User: My target is the Peptidase M15A C-terminal domain-containing protein from Streptosporangiales, possibly just one domain of it. How does the starting nanobody sit on it?

Target: MPARLQHTDAALRLRKAGLRWTSSGGCADRHIRTCTSLEAVRSTTVASVIALRRRSDCPIVVTGGTEVGHAPGTYSHYAGYKLDIKPNRCINRYIRRNNSLQGVRGDGARLYGSSGTVYAREPDHWDILFH

Starting design: QVQLQESGGGLVQAGGSLRLSCTTSGLTFGYIAISWFRQAPGEEREFVGAIITIINATDYADSVKGRFTISRDNAKNTFYLQMNSLKTEDTAVYYCAAGGEDGSRDSRRYKYWGQGTQVTVSS

Co-folded model of the target and the binder:
């Protein structure tokens, strides 16, 4: 089973790999929905978003992690399987060109996916499932 | 046009088994997650389990874990819910749903729904 990381360790790994993270609430407390927390995130989730940065050569800003307020489930944000990232022209084009459109979620988000990763395009971010 | 159709419901004695089918059509790029929900009279729709095909993973509600198994047959565009060791509390209308990506337990995350099939477990 992959290791579960403390927020500070996960955030350091992101920074060292050239990724950023931000929070609308300016905080990292997992128990506050406006925070961005990486507490208890899977090490493989972090490795996967770092790999996405490297493959795409696009700016990546993480805006959602393991904090409360996301949909429940075993493969959820809270469970450490998902990250939200900020959209930008580079990453939007990369995701759409390199992944198949798989369908539309109940809230209207388009779903793109390949090889263990699903990208849901929401109004303000990509909601990404890393398995 | 995406369509889902459940079948295989019926009356079964407690301790028995039943297999439900969910036949899909109209999916252009495949299905990311197929989930089963159930609803007993007077209750809210309850998550039963999901298969997230793109990541090759399954998830089950605690109340059915170890008794129910979800599988698929891509050649027939069909998903199955194998229900073993049935209990009277498993009595419900069972629905399959599609359009989620993560097997979310929140029914609002699914765009496409079947009509439902009744399962009745007698004591």

Reply: All structures and binding effects here are computed from modelled interfaces, not measured. Numbering runs sequentially along each chain.

In CDR1, F29 and I32 rest against target Q102. In CDR2, I52 and A57 meet target Y75, I55 meets target H131, and D59 hydrogen-bonds to target T74. In CDR3, E101 forms salt bridges with target K82 and R105, D102 with target K82, and R109 with target D127. This is our first template, the running best against which each design is compared.

User: What does G100D do?

Reply: Computed binding goes down sharply. G100 in CDR3 only brushes target R105 and L111, and with aspartate there the nanobody has no reliable pose. Despite the nearby positive charge, this position may need glycine's small size or flexibility.

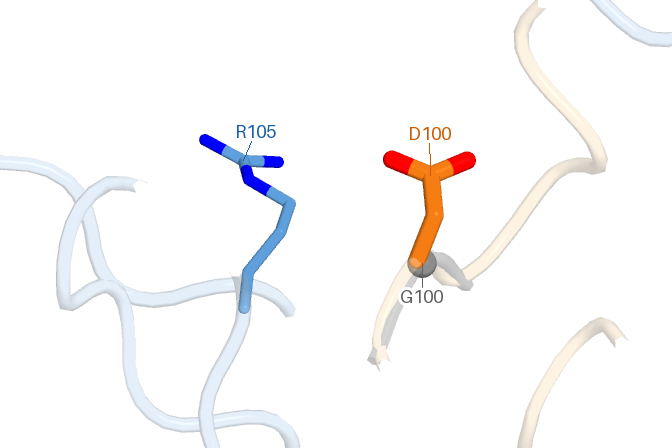
G100D beside target R105, with the old side chain gray, the new one orange and target residues blue. Here and below, any dashes link polar atoms that lie close in one sampled model; the discussion ignores those that don't recur across predictions.

User: And G99Q+R105I+D106Y?

Reply: The calculation strongly disfavors it. In the template, G99 lightly touches target V104 to G106 and L111, binder R105 shares a backbone hydrogen bond with target P72, and D106 grazes that proline. The mutant cannot be placed confidently, and no single CDR3 mutation can be blamed.

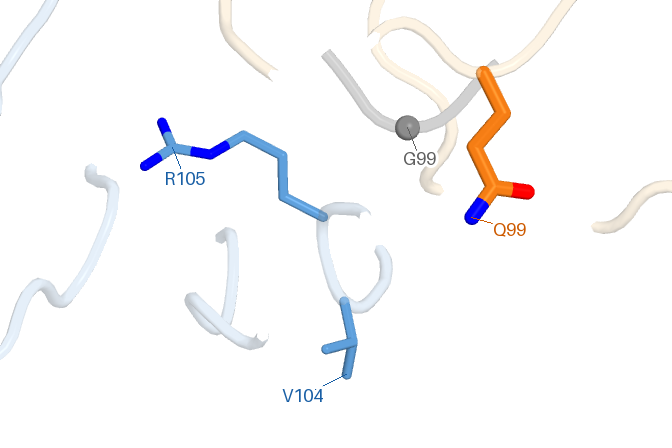
G99Q with target V104 and R105.

User: How about G100P+R108T?

Reply: It is a poorer predicted binder. Binder R108 originally just skims target G106 and D107, and the new pose is uncertain. Proline may restrict a backbone shape that G100 allows, though its effect is not isolated.

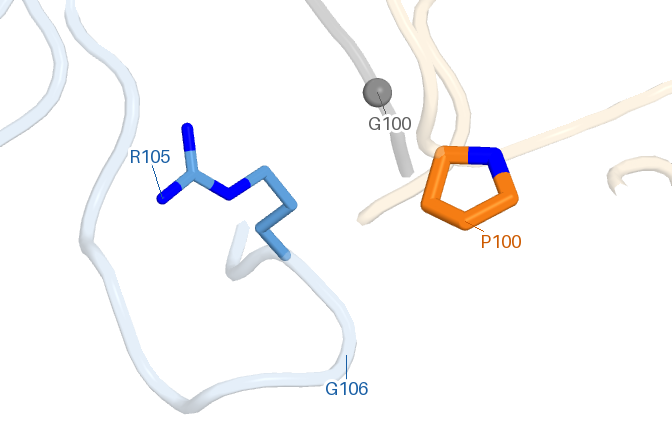
G100P with target R105 and G106.

User: What happens with G99S+D102G+R109E?

Reply: It is predicted to bind much more weakly. The mutations remove D102's salt bridge to target K82 and reverse the charge that pairs with target D127. Losing both pairings is a plausible cause, but there is no dependable pose to confirm it.

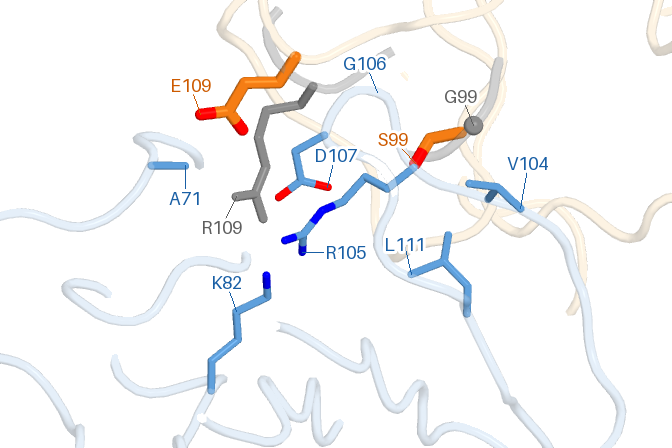
R109E and G99S, overlaid on the template's pose, near target A71, K82, R105 and G106.

User: And G100M+R105V+R108T?

Reply: Computed binding falls steeply. G100's light contact and binder R105's backbone bond to target P72 give way to an unsettled pose. Aspartate, proline and methionine at position 100 all appear in disfavored designs, which suggests keeping glycine.

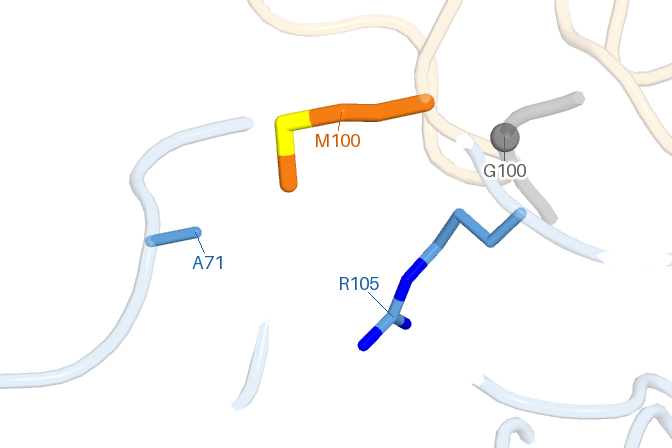
G100M with target A71 and R105.

User: What about A57S+Y112W?

Reply: The calculation disfavors it. In CDR2, serine trades alanine's packing against target Y75 for a hydrogen bond, while binder position 112 stays at the fringe of target V104. Nonpolar contact may suit that tyrosine better, but either mutation could be responsible.

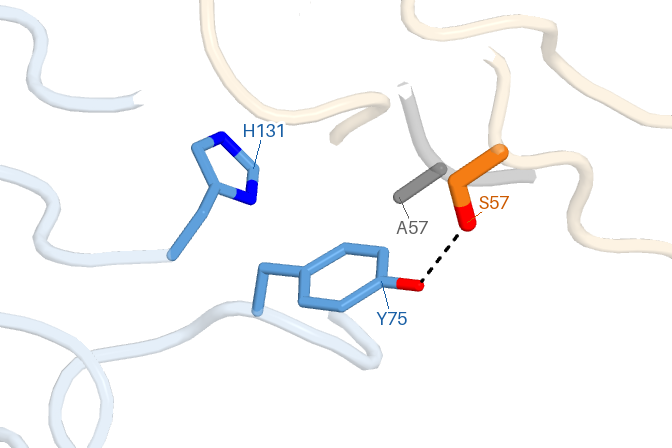
A57S with target Y75 and H131.

User: How does G30D+I32H fare?

Reply: Computed binding is essentially unchanged, so the template stays. In CDR1, position 30 loses its faint contact with target Q102, and H32 hydrogen-bonds to that residue's backbone where isoleucine packed against it. These exchanges may roughly cancel.

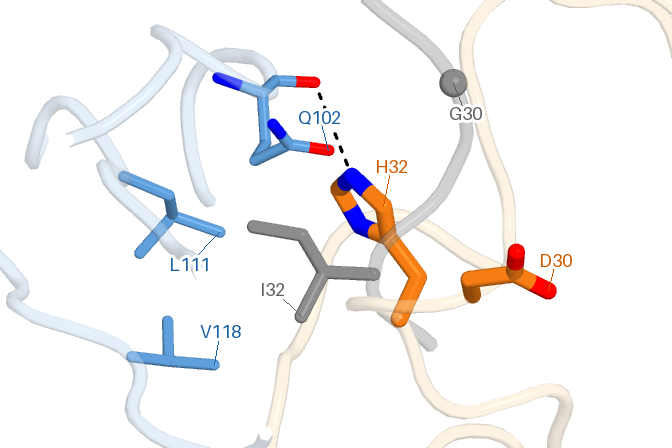
I32H and G30D with target Q102, L111 and V118.

User: And F29M+E101V?

Reply: This is a far poorer predicted binder. In the template, F29 lies against target Q102, while E101 bridges target K82 and R105 and touches target L111 and V118. The mutant has no trustworthy pose. Valine cannot form those salt bridges, a likely cost, although F29M may contribute.

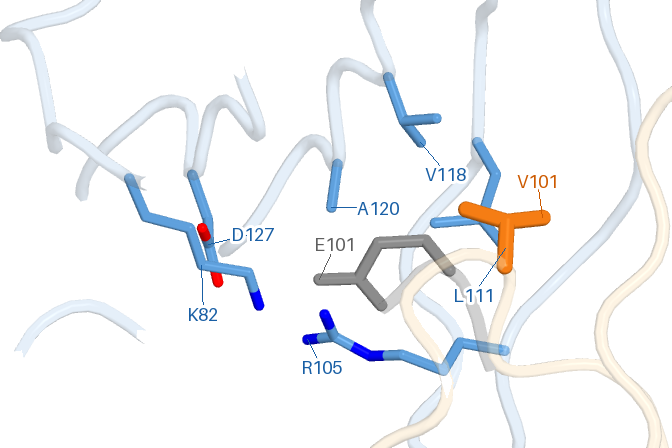
E101V among target K82, R105, L111, V118 and D127.

User: What does K111L do?

Reply: Computed binding goes down. Binder K111 in CDR3 only grazes target V104 to G106, whereas leucine settles against G106. That added contact does not explain the loss.

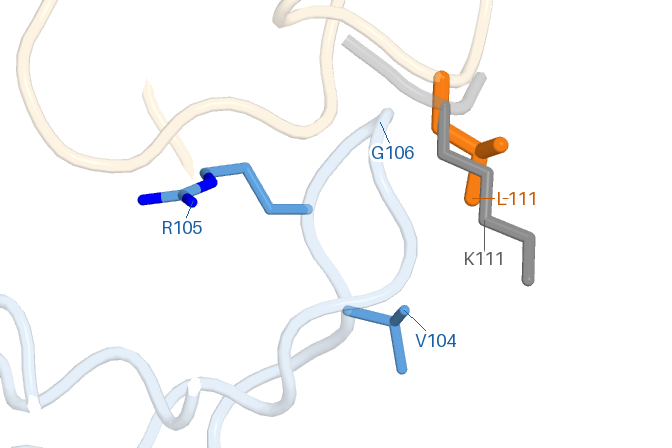
K111L with target V104, R105 and G106.

User: And I54V+D59S?

Reply: Predicted binding stays about level, and the template is kept. In CDR2, I54 skims target S114 and G116 to V118, while the smaller valine reaches only G116. S59 still rests on target T74 but lacks aspartate's hydrogen bond, which suggests that bond is dispensable.

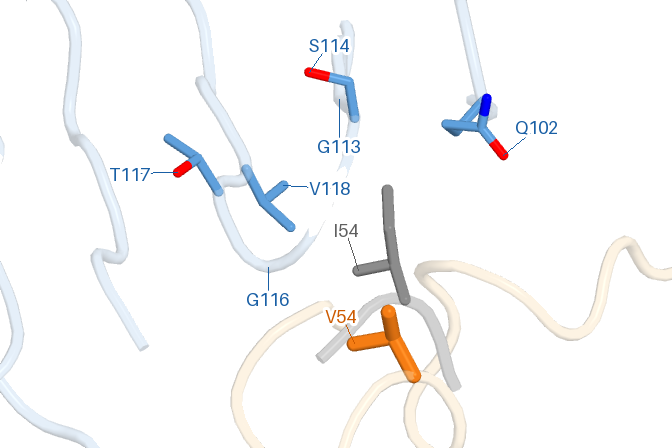
I54V with target Q102, S114, G116 and V118.

User: What about E101D?

Reply: It is predicted to bind more tightly and becomes the template. The shorter acid keeps both salt bridges, the contact with target L111 and the like-charge neighbor, target D127. It now packs against target R105 instead of V118, and binder R105 gains contact with target P72. Aspartate may let the loop sit more snugly while preserving the charge pairing.

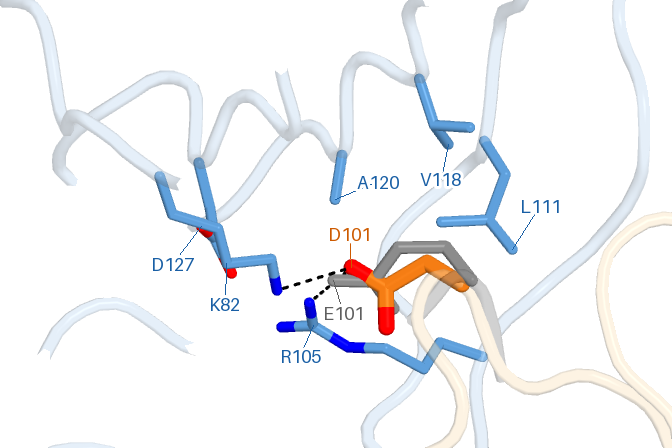
E101D among target K82, R105, L111, V118 and D127.

User: How does F29Q+I52Y+K111Y fare?

Reply: Against the E101D template, computed binding drops a long way. Binder F29 now lies along target L101 to G103, whereas glutamine hardly reaches Q102. Y52 keeps the contact with target Y75, and Y111 leans on target G106. Elsewhere, binder R105 gains a hydrogen bond to target T74, but I32 loses target V118 and D102 loses its salt bridge to target K82. The missing ring and charge pair plausibly outweigh the gains, though no mutation is isolated.

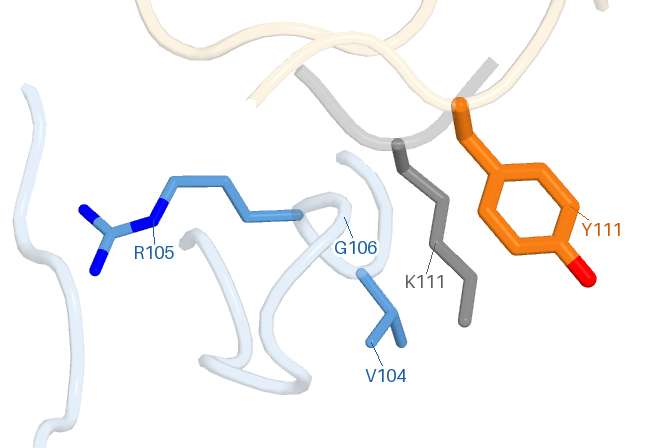
K111Y with target V104, R105 and G106.

User: And Y110W+Y112F?

Reply: The calculation favors it, so both CDR3 mutations join E101D in the template. W110, like tyrosine, only brushes target G106, while F112 presses against target V104, which Y112 merely grazed. Binder K111 gains packing against target G106, and S104 loses a hydrogen bond to the backbone of target P72. A ring without a hydroxyl may suit the nonpolar valine, but the gain belongs to the pair.

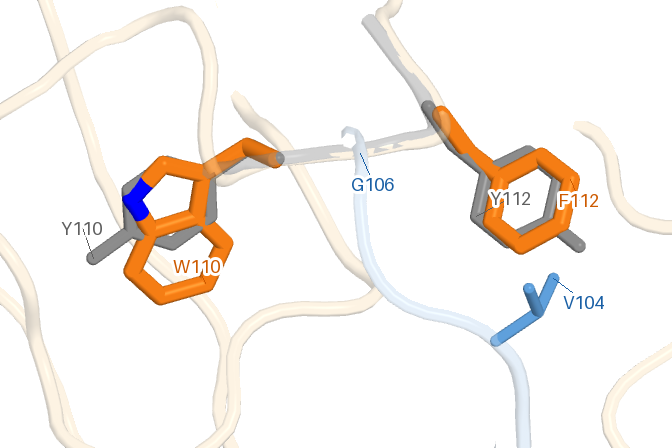
Y112F and Y110W with target V104 and G106.

User: What happens with D102T+K111R?

Reply: It is predicted to bind far more weakly. T102 touches target V118 and L129, giving up aspartate's salt bridge to target K82. R111 adds target R105 to lysine's contacts with V104 and G106. Binder G99 gains a backbone hydrogen bond to target G106 and R109 a salt bridge to target E122, but D101 leaves target L111 and R109 leaves target A71. Each design that loses the D102 salt bridge is strongly disfavored, so it probably matters, although other changes always accompany its loss.

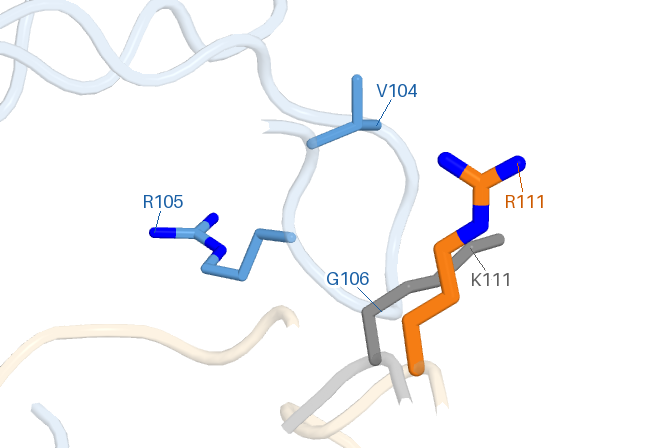
K111R with target V104, R105 and G106.

User: How about I54M+D59S+R105F?

Reply: It is a better predicted binder and becomes the template. M54 keeps the contacts that isoleucine makes in the preceding template, with target G113, S114 and V118, and adds target Q102 and a backbone hydrogen bond to target G116. S59 again touches target T74 without the hydrogen bond. F105 retains the backbone bond to target P72 and covers both P72 and G73, where arginine covered only G73.

Binder I55 also gains contact with target L129, and backbone hydrogen bonds now link I55 to target H131 and T58 to target Y75. Since D59S appears earlier in a neutral design, the flexible methionine or the aromatic ring is the likelier source of the gain, but neither is tested alone.

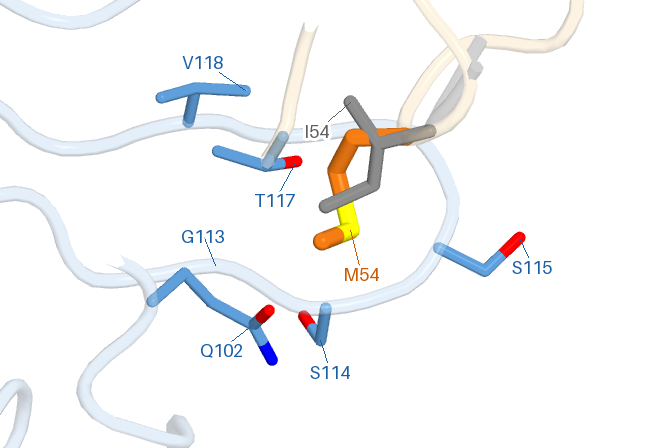
I54M with target Q102, G113, S114 and V118.

User: Which design comes out best overall?

Reply: The one carrying I54M+D59S+E101D+R105F+Y110W+Y112F. It is predicted to bind far more tightly than the starting nanobody, and its interface is modelled with confidence.

Final design: QVQLQESGGGLVQAGGSLRLSCTTSGLTFGYIAISWFRQAPGEEREFVGAIITMINATSYADSVKGRFTISRDNAKNTFYLQMNSLKTEDTAVYYCAAGGDDGSFDSRRWKFWGQGTQVTVSS

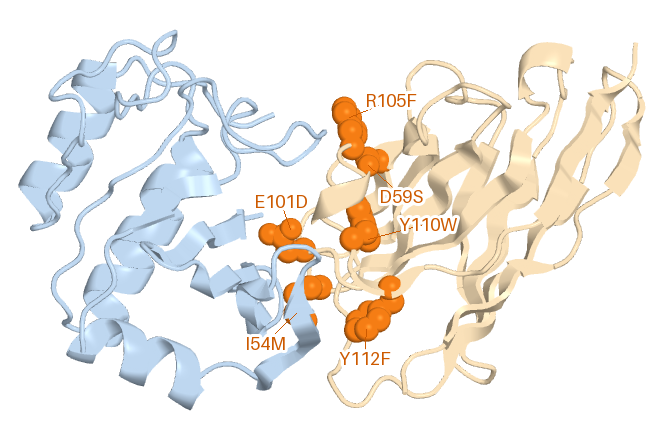
The whole final complex, with the target pale blue, the binder pale orange and side chains that differ from the start as orange spheres.

User: What does this target want from a binder?

Reply: The predictions favor charge pairing in CDR3: acids at binder positions 101 and 102 facing target K82, with 101 also reaching target R105, and binder R109 facing target D127. Aspartate is preferred to glutamate at 101, the only gain traced to a single mutation.

Around those charges, they favor nonpolar side chains. Binder F29 and I32 cover the target strand around Q102, M54 reaches target G113, S114 and V118, and I52, I55 and A57 gather on target Y75. Phenylalanine at binder 105, over target P72 and G73, and the W110 and F112 pair also belong to favored designs, though only in combination. Binder positions 30, 32 and 59 appear to tolerate some change.

The predictions argue against replacing binder G100, and less directly G99, even though both make little contact. They also favor keeping binder K111 and F29, and avoiding mutations that remove the acids at 101 and 102 or reverse the charge at 109.